A small helical protein offers an antibody little to wrap around. At this site on yeast mitochondrial Cx9C motif-containing protein 4, nonpolar side chains lay among polar and charged ones, so a binder had to cover greasy surface without stranding groups that need water or a partner.

Target: MSNPCQKEACAIQDCLLSHQYDDAKCAKVIDQLYICCSKFYNDNGKDSRSPCCPLPSLLELKMKQRKLTPGDS

Starting antibody Fv: VH: EVQLVQSGAEVKKPGESLKISCKGSGYNLDYNFIGWVRQMPGKGLEWMGYISPRISVIRYSEKFKVQVTISADKSISTAYLQWSSLKASDTAMYYCARLALLKKMFNNTPVWGQGTLVTVSS VL: DIVMTQTPLSLSVTPGQPASISCRSSQSLLAVLDIEMLHWYLQKPGQSPQLLIYEASNRASGVPDRFSGSGSGTDFTLKISRVEAEDVGVYYCMQLAQIPYTFGQGTKVEIK

In silico complex, binder last:
Amino acid sequence: MSNPCQKEACAIQDCLLSHQYDDAKCAKVIDQLYICCSKFYNDNGKDSRSPCCPLPSLLELKMKQRKLTPGDS
Amino acid sequence: EVQLVQSGAEVKKPGESLKISCKGSGYNLDYNFIGWVRQMPGKGLEWMGYISPRISVIRYSEKFKVQVTISADKSISTAYLQWSSLKASDTAMYYCARLALLKKMFNNTPVWGQGTLVTVSS
Amino acid sequence: DIVMTQTPLSLSVTPGQPASISCRSSQSLLAVLDIEMLHWYLQKPGQSPQLLIYEASNRASGVPDRFSGSGSGTDFTLKISRVEAEDVGVYYCMQLAQIPYTFGQGTKVEIK
Repeated sequence: MSNPCQKEACAIQDCLLSHQYDDAKCAKVIDQLYICCSKFYNDNGKDSRSPCCPLPSLLELKMKQRKLTPGDS
Repeated sequence: EVQLVQSGAEVKKPGESLKISCKGSGYNLDYNFIGWVRQMPGKGLEWMGYISPRISVIRYSEKFKVQVTISADKSISTAYLQWSSLKASDTAMYYCARLALLKKMFNNTPVWGQGTLVTVSS
Repeated sequence: DIVMTQTPLSLSVTPGQPASISCRSSQSLLAVLDIEMLHWYLQKPGQSPQLLIYEASNRASGVPDRFSGSGSGTDFTLKISRVEAEDVGVYYCMQLAQIPYTFGQGTKVEIK
């Protein structure tokens, strides 16, 4: 069993390996992780944990900074 | 349990070719890429390059890009490090390692092979 | 290339006493997702390197809690609260923030 949002974390690593650590080229997959983590907390409560997800307060800050909304696809 | 088993020690002469191997054993979970690391006698560790067979990506340290070839055969879970023409300065211990960039997120333990000693002398 | 500088390069410790090793990088190691891309390894005599601390401050599975890591950005520290005989070897910090990945020079820890 994989951790919640592990697929999205894996996609970030693959992107970094492919693009020589150019964060800007990986922005979309990074956003997908934050969206996944938002859904994880909505479905399971904000006391739930995944090693792939920031804590809810940091997640909220990151999503605001990146102008993301939950469920954004 | 994931292990990396490397091919045995090699004694070679300058100009000879060599291909050493690093075979993964155990269950294939989410390990993503295999790196190669050189340790010259009495010296520290040097990263040479990596290969991710899953996404078909190979990257080299510029120092080693011309000197070695990194490859893999995913069907037998084996990575390779290869020289077309060895030099005495290639004498070193060579490690393969499964590395993870985001280990906190994967809870994957990096795994190192036991090392392959390559001695190149006339 | 990111240069990793360890101090001290050699450390002789009385058993049971603390030890501290510094690792400084020439550039910030803070990467995506606010992860510090810095690992600490121990290479015991005759062995492959083994992971002690990952992402600056997290102990790897099976590593005793006398080992701890701290730091951020460019300045990182590995601490051993009470050095034991099995802790001898060479300690390396390694950055994975950019290619080429680079190691510190190593810190040899001995028991006196």

All structures and effects on binding were computed predictions, and none was measured. Numbering runs sequentially along each chain. Antibody residues are marked heavy or light, and unmarked residues are the target's.

The first candidate combined heavy S52→V, where serine had grazed L17, with heavy F106→L, where the CDR-H3 ring had covered Q6, A9, C10 and Q13. By the model it was more likely to bind than the start, and it became the baseline. Valine packed against L17, while leucine kept all the ring's partners except Q6. Better cover of L17 or an easier fit against the helix could have been responsible.

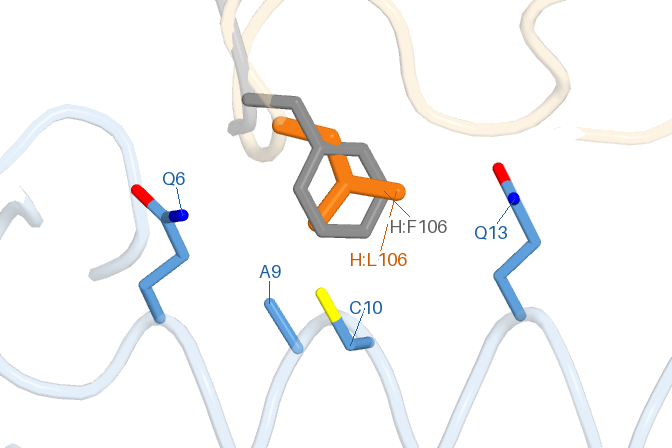
Heavy F106→L beside Q6, A9, C10 and Q13, with the old side chain gray, the new one orange and target residues blue. Only one of the repeated predictions is pictured each time, with dashes for its possible hydrogen bonds; the text goes by what most predictions agree on, which may be fewer bonds.

Heavy R59→Q replaced a CDR-H2 arginine hydrogen-bonded to the S18 backbone, and heavy M105→Y a CDR-H3 methionine resting on A9 and C52. The model judged the pair less likely to bind, so the baseline stood. Glutamine bonded to Q20 instead, tyrosine lay along C52, C53 and P54, and heavy L101 lost L16. The rigid ring may have displaced the loop, though neither edit was tested alone.

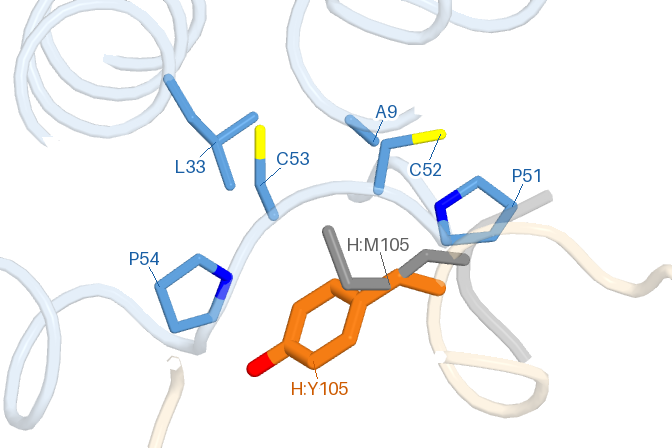
Heavy M105→Y with A9, C52, C53 and P54.

Next came heavy K103→A, at a CDR-H3 lysine with no lasting contact, and light Y101→H, at a CDR-L3 tyrosine that packed and hydrogen-bonded with Y21. Predicted binding became more likely, and both edits entered the baseline. Histidine preserved both interactions and alanine stayed clear of the target. Heavy Y50 gained Y21 and heavy R59 gained Q20, while heavy M105 left A9. A smaller ring, or one charge fewer, perhaps let neighbors settle closer.

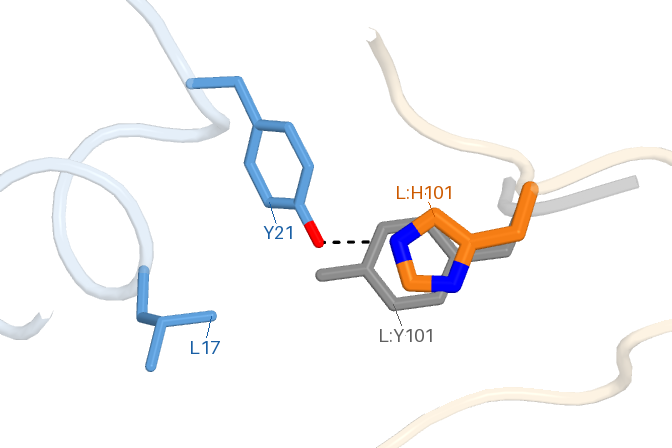
Light Y101→H beside L17 and Y21.

Heavy V52→A trimmed the valine on L17, while heavy L102→F enlarged a leucine that touched I12 and Q13 and bonded to Q13 through its backbone. Binding was about as likely as before, by the model, and neither edit was kept. Phenylalanine added L16 but lost the backbone bond, and alanine scarcely reached L17. Gains and losses may have cancelled.

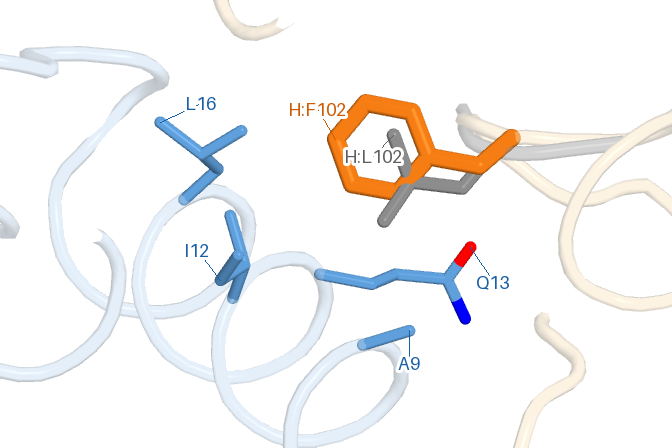
Heavy L102→F among A9, I12, Q13 and L16.

Heavy R59→L removed the arginine contacting S18 and Q20, and light V32→Y changed a CDR-L1 valine lying on L16 and I30. The model saw no real difference, leaving the baseline in place. Leucine retained Q20, and tyrosine traded I30 for Y21. The hydrogen bond to S18 therefore looked dispensable, unless the tyrosine made up for it.

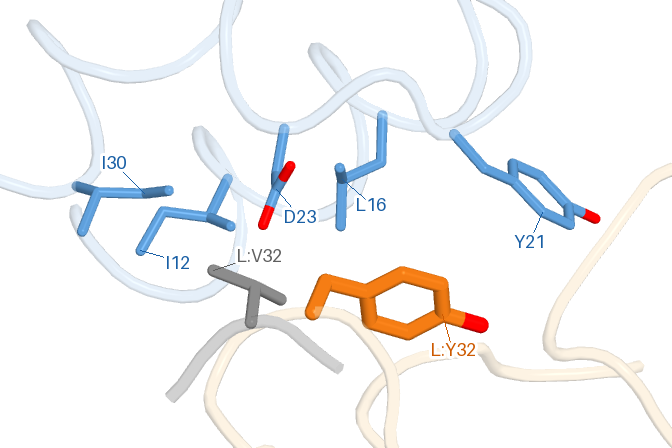
Light V32→Y with L16, Y21 and I30.

Another candidate joined heavy Y31→H, at a CDR-H1 position lacking a steady partner, to heavy L102→F, at the leucine on I12 and Q13. It was about equally likely to bind in the model and was set aside. Histidine bonded to Q6 and Q13 and touched C10, and phenylalanine again reached L16. However, heavy L106 lost A9 and Q13, so contact seemed to have been largely redistributed.

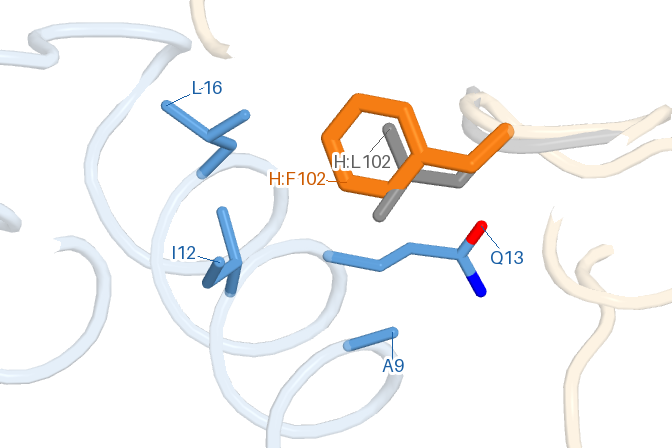
Heavy L102→F against I12, Q13 and L16.

The same heavy L102→F edit, over I12 and Q13, was then paired with heavy A103→E, where alanine had no steady contact. This candidate was less likely to bind, by the model, and was dropped. The ring reached L16 and lost its backbone bond, while glutamate found no partner. Because phenylalanine had been tolerated twice, suspicion fell on the negative charge, although no direct contact explained its cost.

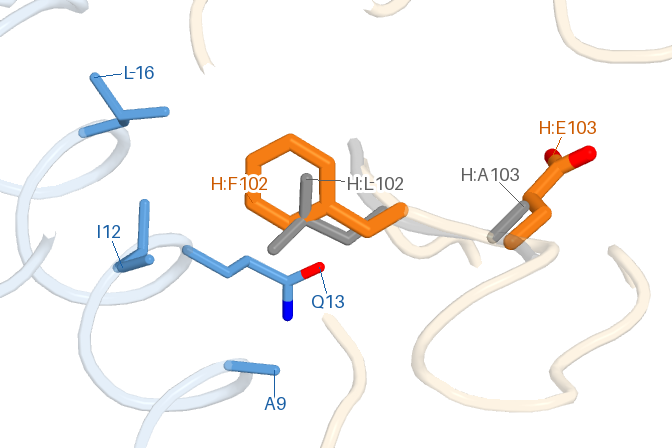
Heavy L102→F and heavy A103→E, shown with I12, Q13 and L16.

Heavy A100→S altered a CDR-H3 alanine that just brushed Q13, and heavy A103→I the alanine standing clear of the target. The model found this slightly more likely to bind, making it the baseline. The serine hydrogen-bonded to Q13 as the backbone bond from heavy L102 disappeared, and isoleucine made no steady contact. A small hydroxyl suits a glutamine amide, but exchanging one bond for another may have limited the gain.

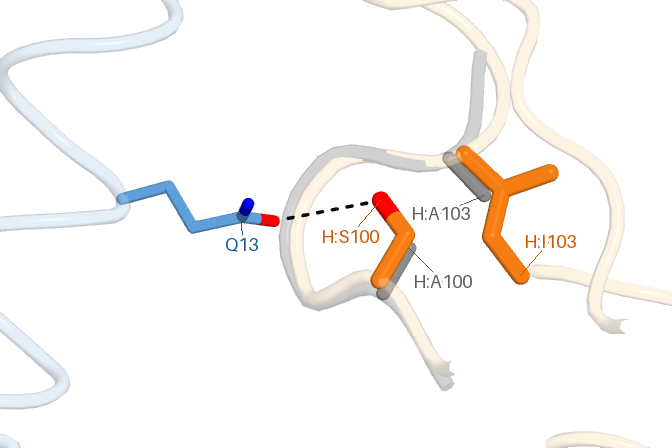
Heavy A100→S and heavy A103→I, shown with Q13.

Heavy M105→W replaced the methionine on target L33 and C52, and light I99→M a CDR-L3 isoleucine on Q20 and Y21. Modelled binding became far less likely, and the baseline held. Tryptophan extended to C53 and P54, but the new methionine and heavy R59 both lost Q20, and heavy L102 stopped packing against Q13. As with tyrosine earlier, a ring at heavy 105 may have reached new surface at the expense of the existing fit.

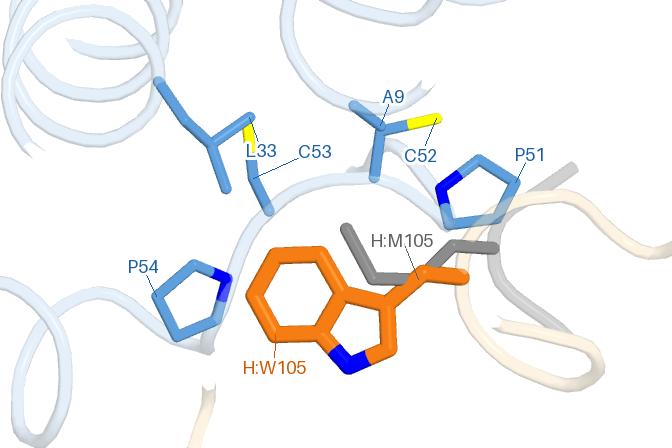
Heavy M105→W with target L33, C52, C53 and P54.

Heavy V52→E put an acid where valine met L17, and light I99→N an amide where isoleucine met Q20 and Y21. The pair was less likely to bind, by the model, and was discarded. Glutamate still touched L17, asparagine kept only Y21, and heavy Y50 lost its bond to the L17 backbone and its contact with Y21. Burying polar groups against nonpolar side chains was a plausible cost.

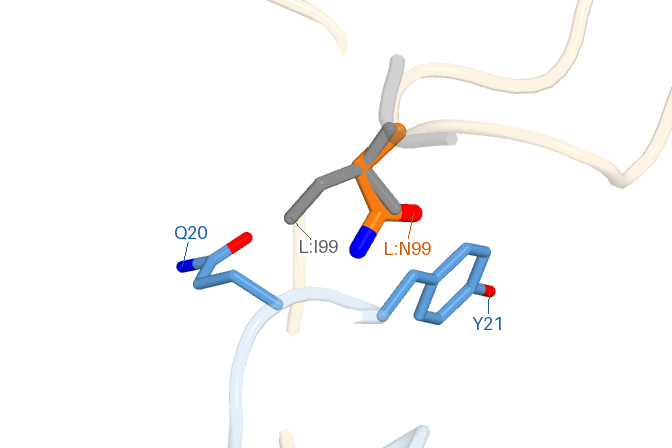
Light I99→N beside Q20 and Y21.

Heavy V52→H revisited the valine on L17, together with heavy R59→Q at the arginine on S18 and Q20. The predicted chance of binding hardly moved, and the baseline stayed. Histidine maintained the L17 contact and glutamine bonded to Q20. Both positions seemed accommodating, which pointed to heavy M105→Y as the likelier liability in the earlier pairing with this glutamine.

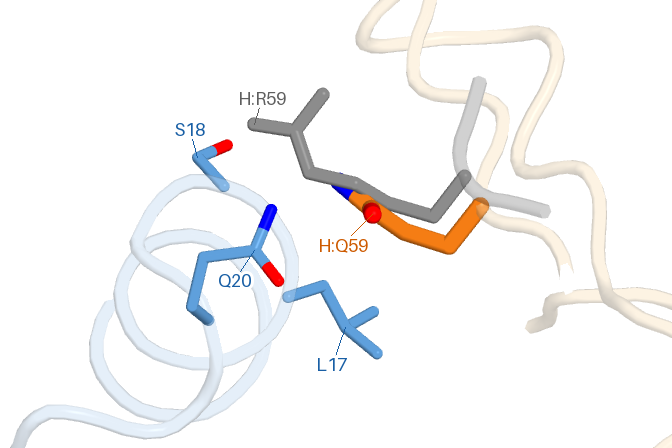
Heavy R59→Q with L17, S18 and Q20.

Heavy R54→H changed the CDR-H2 arginine salt-bridged to D14, and light H101→F the histidine hydrogen-bonded to Y21. The model rated the result less likely to bind, so neither was adopted. The new histidine still hydrogen-bonded to D14, and phenylalanine only packed against Y21. Losing the charge pair, the bond to Y21, or both probably accounted for the decline.

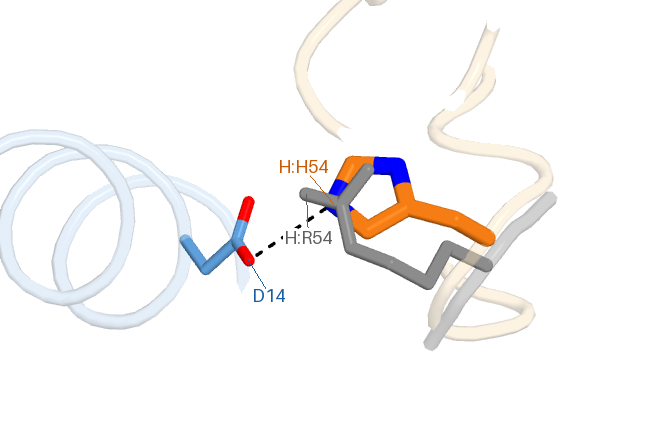
Heavy R54→H beside D14.

Heavy V57→Q, at a CDR-H2 valine on S18, accompanied heavy L106→I, at the leucine on A9 and C10. Binding was less likely by the model, and the baseline remained. Both new residues kept those partners, and isoleucine added Q13, yet heavy Y50 and heavy S100 lost their hydrogen bonds to the target. Modest changes in shape may thus have misaligned nearby polar groups.

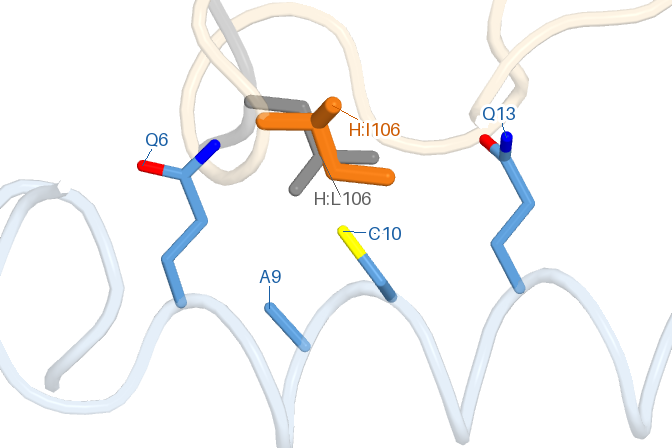
Heavy L106→I with A9, C10 and Q13.

Heavy Y50→L replaced the CDR-H2 tyrosine that bonded to the L17 backbone and covered L17 and Y21, while light D34→W replaced the CDR-L1 aspartate paired with K62. This candidate came out less likely to bind in the model and was not retained. Leucine hardly reached Y21, whereas tryptophan spread across target L33, Y34, C53, P54 and L58. That broad packing apparently could not repay the loss of the salt bridge and the tyrosine's interactions.

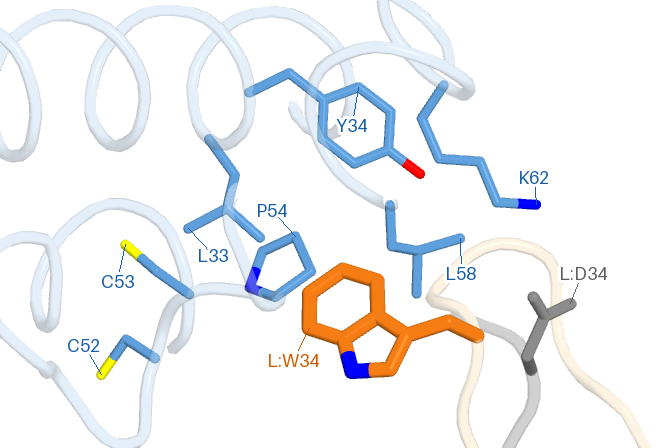
Light D34→W with target L33, Y34, P54, L58 and K62.

The best design overall carried heavy S52→V, heavy A100→S, heavy K103→I, heavy F106→L and light Y101→H. By the model it was far more likely to bind than the start, and its interface was confidently predicted.

Final Fv: VH: EVQLVQSGAEVKKPGESLKISCKGSGYNLDYNFIGWVRQMPGKGLEWMGYIVPRISVIRYSEKFKVQVTISADKSISTAYLQWSSLKASDTAMYYCARLSLLIKMLNNTPVWGQGTLVTVSS VL: DIVMTQTPLSLSVTPGQPASISCRSSQSLLAVLDIEMLHWYLQKPGQSPQLLIYEASNRASGVPDRFSGSGSGTDFTLKISRVEAEDVGVYYCMQLAQIPHTFGQGTKVEIK

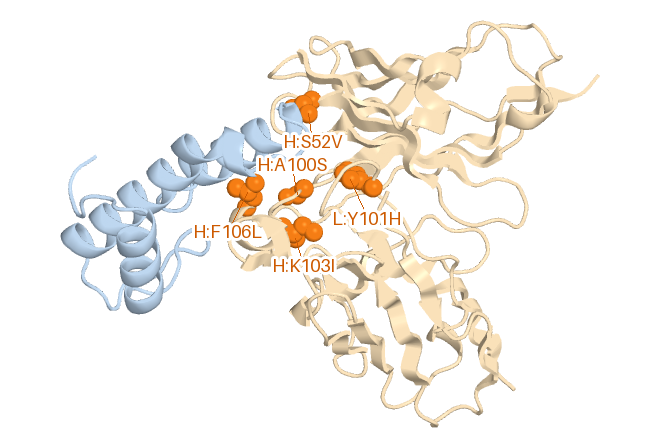
The final complex, with the target pale blue, the antibody pale orange and side chains that differ from the start as orange spheres.

For this target, the predictions favored moderately sized nonpolar side chains interspersed with matched polar partners. Heavy L101, heavy L102 and heavy L106 covered the helix from A9 to L17, helped by heavy F33 and heavy V52. Flexible heavy M105 met target L33 and C52, light V32 and light L33 reached I30 and Y34, and light I99 lay against Q20 and Y21. The favored polar set was heavy R54 for D14, light D34 for K62, heavy Y50 for the L17 backbone, heavy S100 for Q13 and light H101 for Y21. Heavy 59 appeared tolerant, and heavy 103 fared best uncharged. With the caution that every edit came paired, the predictions argued against aromatic bulk at heavy 105, acids at heavy 52 or heavy 103, and giving up those polar partners for extra packing.